The target is an Ada DNA repair metal-binding domain-containing protein from Nitrosopumilaceae, possibly just one domain of the full protein.

Target sequence: MYHASQIFGGLKMAGYLGDAKSKLVHHLACKKKECDIYNIDMKHRQYFTPDILEQATNQGFIPCKFCIQH

Starting antibody Fv: VH: EVQLVESGGGLVKPGGSLRLSCAASGFILNNYAMNWVRQAPGKGLEWVGRIFIYNNGSPTDYAAPVKGRFTISRDDSKNTLYLQMNSLKSEDTAVYYCTTMNYNLSVRSLGDYWGQGTLVTVSS VL: QSVLTQPPSVSGAPGQRVTISCTGSSSNIGDLPFVYWYQQLPGTAPKLIIYGDNNRPSGVPDRFSASKSGPSASLAITGLQAEDEADYYCQSFYSSRDKAVVFGTGTKVTVL

Here is the predicted structure of the unmutated complex.
Amino acid sequence: MYHASQIFGGLKMAGYLGDAKSKLVHHLACKKKECDIYNIDMKHRQYFTPDILEQATNQGFIPCKFCIQH
Amino acid sequence: EVQLVESGGGLVKPGGSLRLSCAASGFILNNYAMNWVRQAPGKGLEWVGRIFIYNNGSPTDYAAPVKGRFTISRDDSKNTLYLQMNSLKSEDTAVYYCTTMNYNLSVRSLGDYWGQGTLVTVSS
Amino acid sequence: QSVLTQPPSVSGAPGQRVTISCTGSSSNIGDLPFVYWYQQLPGTAPKLIIYGDNNRPSGVPDRFSASKSGPSASLAITGLQAEDEADYYCQSFYSSRDKAVVFGTGTKVTVL
């Protein structure tokens, strides 16, 4: 069901991912190997609504210097 | 429009306890991370701790000198942040600020807001 | 507690440029998190003037600027004015998993 929705809807990838362990937020379209995103435990992952950097920093996440540009 | 007002400071003996309050207006406190920062008289700024937002929770982090003695909490119904300070020491004497300390600012973020501070004096 | 080291004081005449350094150990600063700068006028709460290494919040004049290289950061104030007389603090994070906040030791700016 989820896969069919992606095929028909052209769903966007999530823009930002928070890591509650590291306290960092990453920009997924700009990720670098230094971000180590694939090792973030599922229980620490935070997605945002709205999916913008300001939502993450309002919640206390710290911008990752490798993938976040100001 | 956004305002933070600390209260509850005062004189307390070593080993005592005190609870500080930070009343927020102009925004819904529970939607945002908040920080406590202190400043001893004539000294620099020192971070005390934070409460931030993660999924269904509001986890907290503390500076090493206060960990285990201080607790940050908030009351959604009163739009108020708290700092519970136990086992107070003379080195805890400071003005205590509550602050947003947002790490990215734009028209879409909560800005940089600080209260006026409340003085805690720990003395025999 | 760990600190970021700043000069205790700097001074300049009106219209001049002053700079404030901010230096920590390489293991604690400059690897991962951004650097922030706060201004504290006498008797008031701190105010953020630089975020994310070199960005100014709305309302902060462009005579304030900052840079960062490795474990060191610098705040520059050009066109120094009397109202710039204040204490200035850099702020960053430990590179540990807890990302504890660390402030610099503070610098008093005096306008001559």

The site spans a helical face carrying E54, T57, N58 and Q59, the segment from A20 to L24, the area around Q46, and the tail from G60 to H70. Binder residues take the prefix H: or L: for the heavy or light chain, numbered sequentially along each, and target residues have no prefix. All structures and binding effects are computed, not measured.

Introduced into the starting binder, H:Y54K/L:Y51S gives a predicted affinity that is severely compromised. H:Y54 normally rests against A20 and Q46 and hydrogen-bonds to the K43 backbone, while L:Y51 only grazes H70. The variant has no reliable pose. Losing the better-connected heavy-chain ring may be the greater cost.

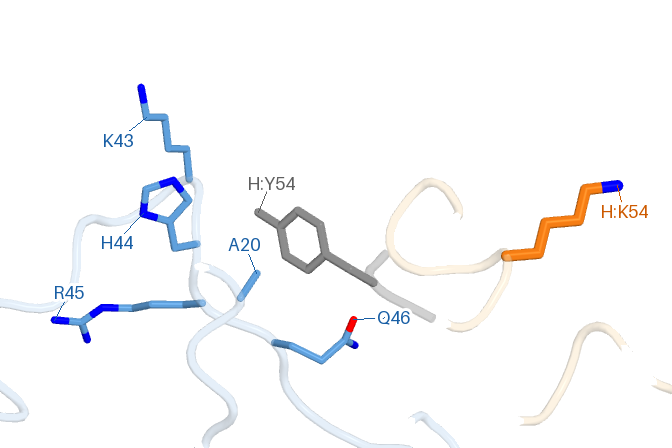
H:Y54K overlaid on the earlier pose near A20, K43 and Q46, with the old side chain gray, the new one orange and target residues blue. Throughout, dashed lines are the polar contacts of just the one model drawn; the text goes by what most predictions agree on, which may be fewer bonds.

Modelled engagement of the target by the H:I53T/H:N55A variant wanes. H:I53 lies against Q59 and bonds to it through the backbone, and H:N55 hydrogen-bonds to Q46. Threonine offers less nonpolar surface and alanine has no amide, either of which could matter, but no dependable pose emerges.

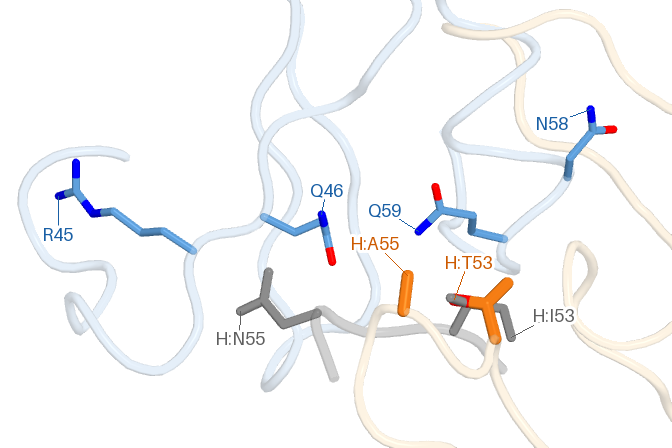
H:I53T/H:N55A overlaid on the earlier pose beside Q46 and Q59.

For the L:N55R/L:K99G variant, predicted binding improves. L:N55 hardly reaches H70, whereas the longer arginine lies against it and bonds to its backbone. L:G99 gives up the lysine's contacts with K23, L24 and I62 for a backbone hydrogen bond with S22, and removing a positive charge beside K23 may also help. H:N55 loses one bond to Q46. Both mutations carry forward in the best design so far.

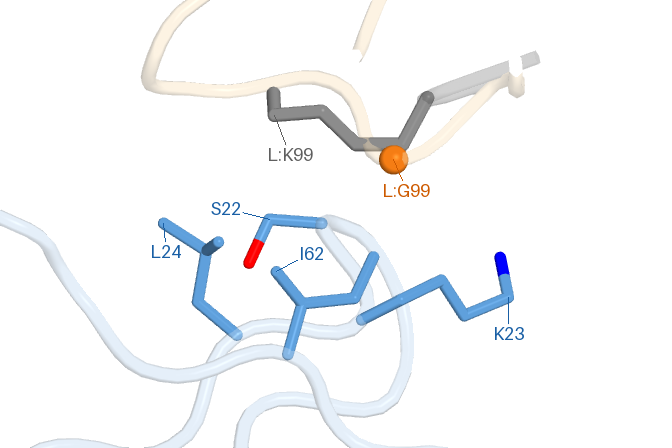
L:K99G among S22, K23, L24 and I62.

With H:N102G/L:P33N present, the binder's hold is expected to loosen sharply. H:N102 hydrogen-bonds to both T57 and N58, which a glycine has no side chain to do, while L:P33 only brushes K65. The variant cannot be placed with confidence. Loss of the amide is a plausible cause, though both changes could also make their loops floppier.

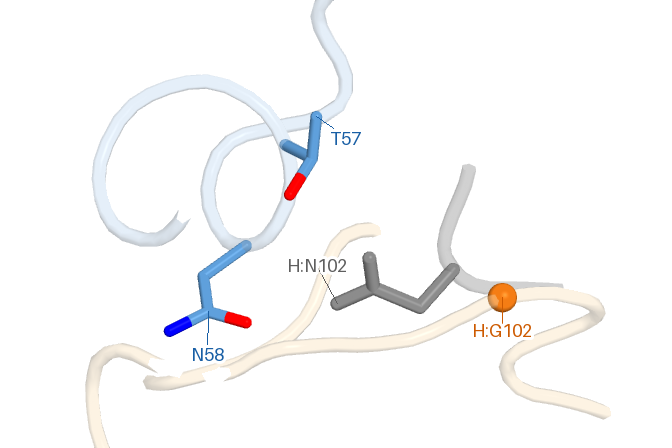
H:N102G overlaid on the earlier pose at T57 and N58.

H:S106D/H:R108F gives a computed affinity that is badly compromised. Both original residues face E54, the serine with a hydrogen bond and the arginine with a salt bridge. No trustworthy pose remains, perhaps because the glutamate loses two complementary partners at once.

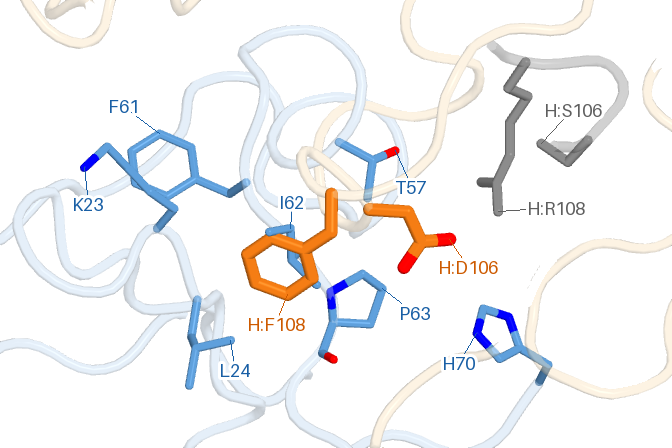
H:S106D/H:R108F overlaid on the earlier pose, with K23, T57, I62 and H70 among the target residues drawn.

Predicted engagement by the L:D31R/L:F34Y variant intensifies. L:Y34 keeps the ring's contacts with P63, K65 and H70 and adds a hydrogen bond to the I68 backbone, presumably through its hydroxyl. L:R31 only skims E34, K65 and F66 and lacks the aspartate's backbone bond to K65, but L:G30 now makes one. L:L32 also gains contact with L24 and E34. The tyrosine offers the clearer explanation, though it is not tested alone. This pair joins the best design so far.

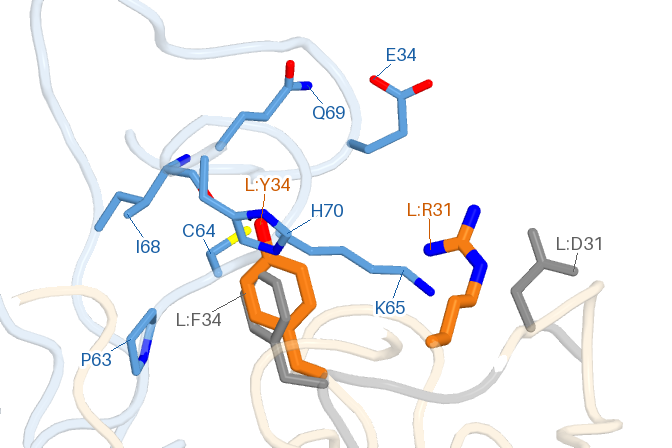
L:D31R/L:F34Y near E34, P63, K65, I68 and H70.

For H:F52Y/L:L32I, modelled binding deteriorates. H:Y52 still meets K23 and adds G60, while nearby H:Y54 gains K23 and F61 but loses its bond to K43. L:I32 retains L24, F66 and a backbone bond with K65, yet drops the leucine's contacts with E34 and C64. Branching closer to the backbone may fit this patch less well.

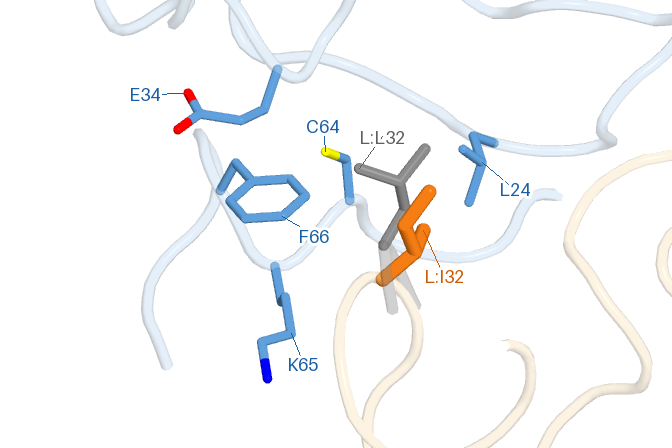
L:L32I among L24, E34, C64, K65 and F66.

Given H:F52Y/H:Y54H, the binder's grip is predicted to slacken greatly. These rings ordinarily cover K23 and the patch of A20, H44 and Q46, and the variant finds no convincing pose. Since H:F52Y kept a pose in the previous step, suspicion falls on the histidine, which is smaller and more polar than the tyrosine it replaces.

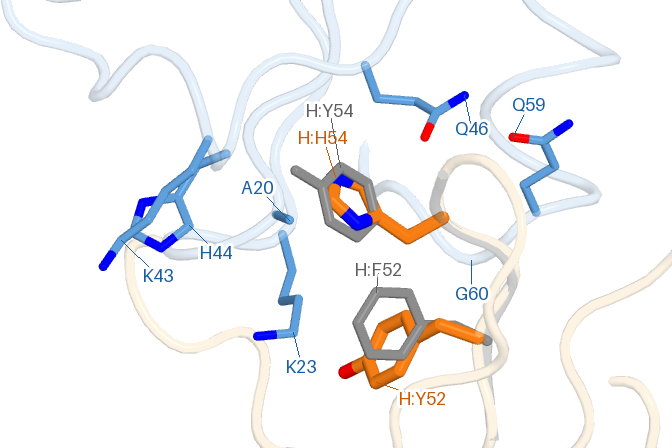
H:F52Y/H:Y54H near A20, K23, H44, Q46 and G60.

Introducing H:I53T/H:Y54K leaves predicted affinity far lower. The isoleucine against Q59 and the tyrosine against A20, H44 and Q46 go together, and the pose becomes uncertain. Each mutation has already fared poorly with another partner, suggesting that this loop benefits from its bulky, largely nonpolar side chains.

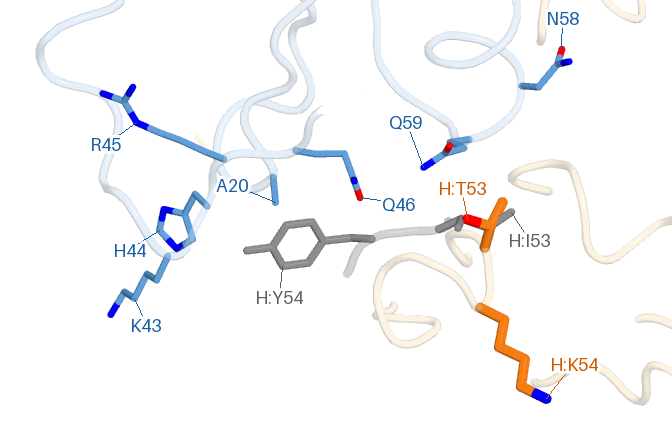
H:I53T/H:Y54K overlaid on the earlier pose near A20, H44, Q46 and Q59.

Computed engagement by the L:F93L/L:D98W variant wanes steeply. L:L93 touches I62 as the phenylalanine does, but L:W98 loses the aspartate's backbone bond to K23 and makes only glancing contact with K21 and K23. L:P33 gains I62, while L:L32 slips from L24 and E34 and H:R50 from K23. An acid plausibly suits these lysines better than a large ring.

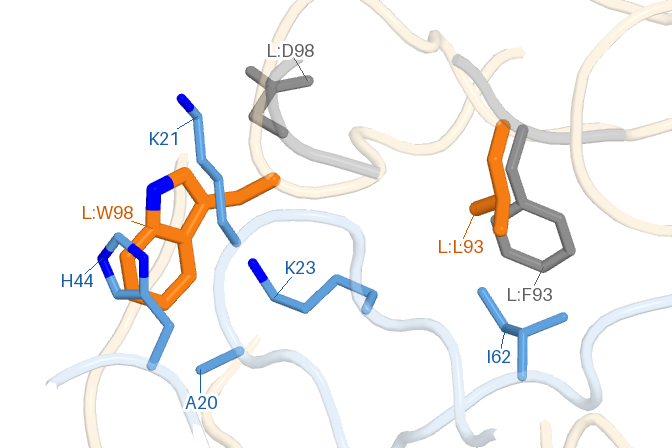
L:F93L/L:D98W near K21, K23 and I62.

For the H:F52L/L:L32F variant, binding is predicted to deteriorate markedly. H:L52 keeps K23 and adds G60, and H:Y54 trades K43 and H44 for F61 and a bond to the A20 backbone. L:F32 has no lasting target contact, forfeiting L24, E34, C64, K65 and F66. Together with the isoleucine result, this hints that leucine's particular shape matters here.

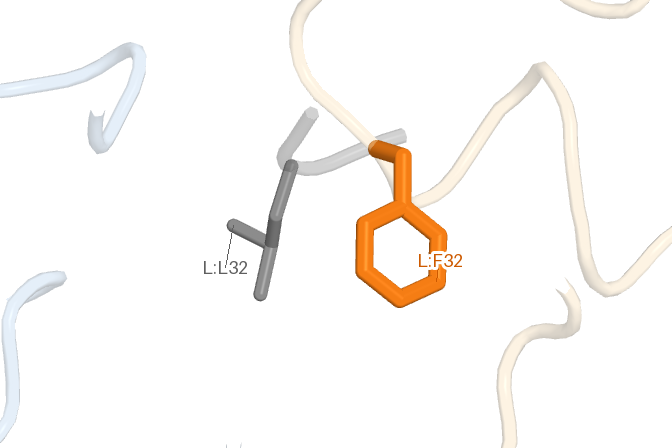
L:L32F with the old binder overlaid on the new pose and no target residue close enough to draw.

With H:F52H/H:S106K, the modelled hold loosens drastically. The phenyl ring on K23 becomes more polar, the hydroxyl bonded to E54 disappears, and no credible pose results. Lysine might seem a good match for E54, but variants with either charge at H:106 have now done poorly. A small neutral residue may fit best, although the partner mutations cloud both tests.

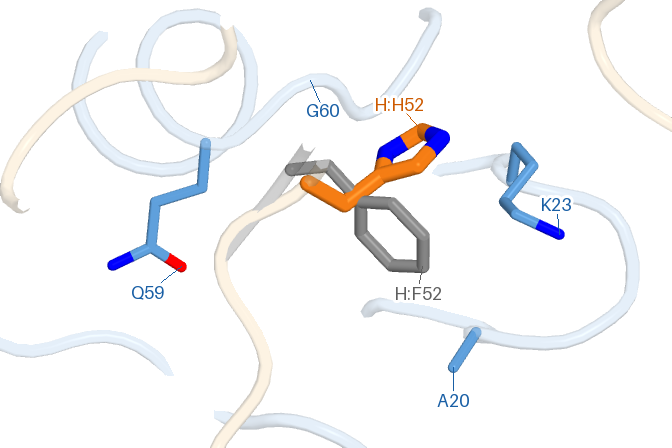
H:F52H near A20, K23, Q59 and G60.

H:Y32E/H:N55Y gives an expected affinity that is heavily compromised. H:Y32 ordinarily leans on N58, and H:N55 bonds to Q46 through its backbone. The variant's placement is unresolved, so contacts cannot show whether losing the first ring or adding the second is responsible.

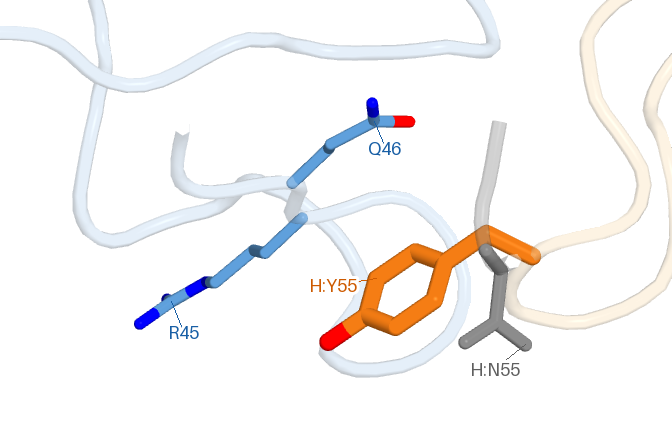
H:N55Y beside R45 and Q46.

Predicted engagement by the H:I28T/L:P33Y variant strengthens. H:28 has no regular target contact as either residue. L:P33 touches only L24, whereas the tyrosine spans L24 and I62 and hydrogen-bonds to the S22 backbone, making it the likelier contributor. Elsewhere, H:F52 gains G60, H:Y54 gains F61 and H:N55 recovers its bond to Q46, while a contact with K23 and bonds to K43 and Q59 lapse. Both mutations enter the best design so far.

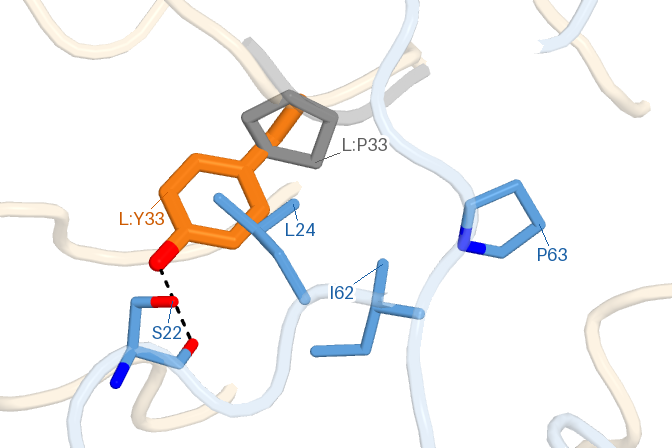
L:P33Y among S22, L24, I62 and P63.

For L:G30E/L:G52I, computed binding deteriorates. The glycines sit at the fringe of K65 and H70, respectively, and neither replacement holds a target contact. L:Y51 loses H70, although H:S109 gains E54 and H:L110 a backbone bond to N58. These shifts explain little, and the glycines may matter more for loop shape. Both stay.

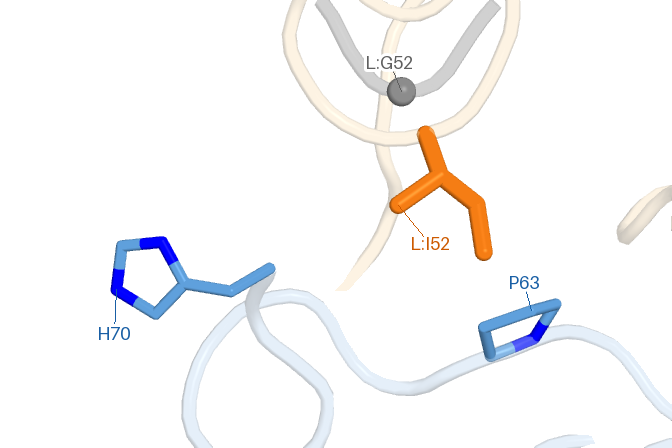
L:G52I near P63 and H70.

The best design overall carries H:I28T and L:D31R/L:P33Y/L:F34Y/L:N55R/L:K99G. It has a confidently modelled interface and is predicted to bind far better than the start.

Final sequence: VH: EVQLVESGGGLVKPGGSLRLSCAASGFTLNNYAMNWVRQAPGKGLEWVGRIFIYNNGSPTDYAAPVKGRFTISRDDSKNTLYLQMNSLKSEDTAVYYCTTMNYNLSVRSLGDYWGQGTLVTVSS VL: QSVLTQPPSVSGAPGQRVTISCTGSSSNIGRLYYVYWYQQLPGTAPKLIIYGDNRRPSGVPDRFSASKSGPSASLAITGLQAEDEADYYCQSFYSSRDGAVVFGTGTKVTVL

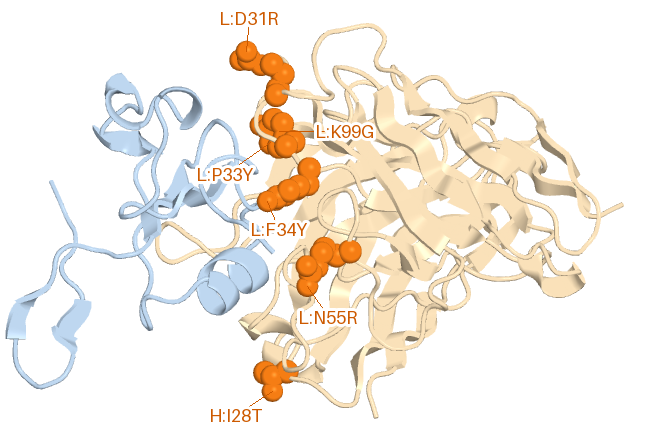
The final complex, with the target pale blue, the binder pale orange and side chains that differ from the start as orange spheres.

The predictions favor a binder that covers the target's nonpolar patches while hydrogen-bonding to its exposed backbone. Tyrosines at L:33 and L:34 do both, one over L24 and I62 with a bond to S22, the other over P63, K65 and H70 with a bond to I68. Around them, the preferred set is leucine at L:32 for L24, C64 and F66, rings at L:F93 and H:Y103 for I62, arginine at L:55 for H70, glycine at L:99, and aspartate at L:98, which ends up salt-bridged to K21.

On the heavy chain, they favor keeping H:Y32 against N58, H:F52 against K23 and G60, H:I53 against Q59, and H:Y54 against A20, Q46 and F61. Amides at H:N55 and H:N102 supply bonds to Q46, T57 and N58. Changes to avoid include removing those rings or amides, reshaping L:L32, enlarging L:G30 and L:G52, and charging H:106, even though that residue is not among the final contacts. Because every step pairs two mutations, each single-position preference remains an inference.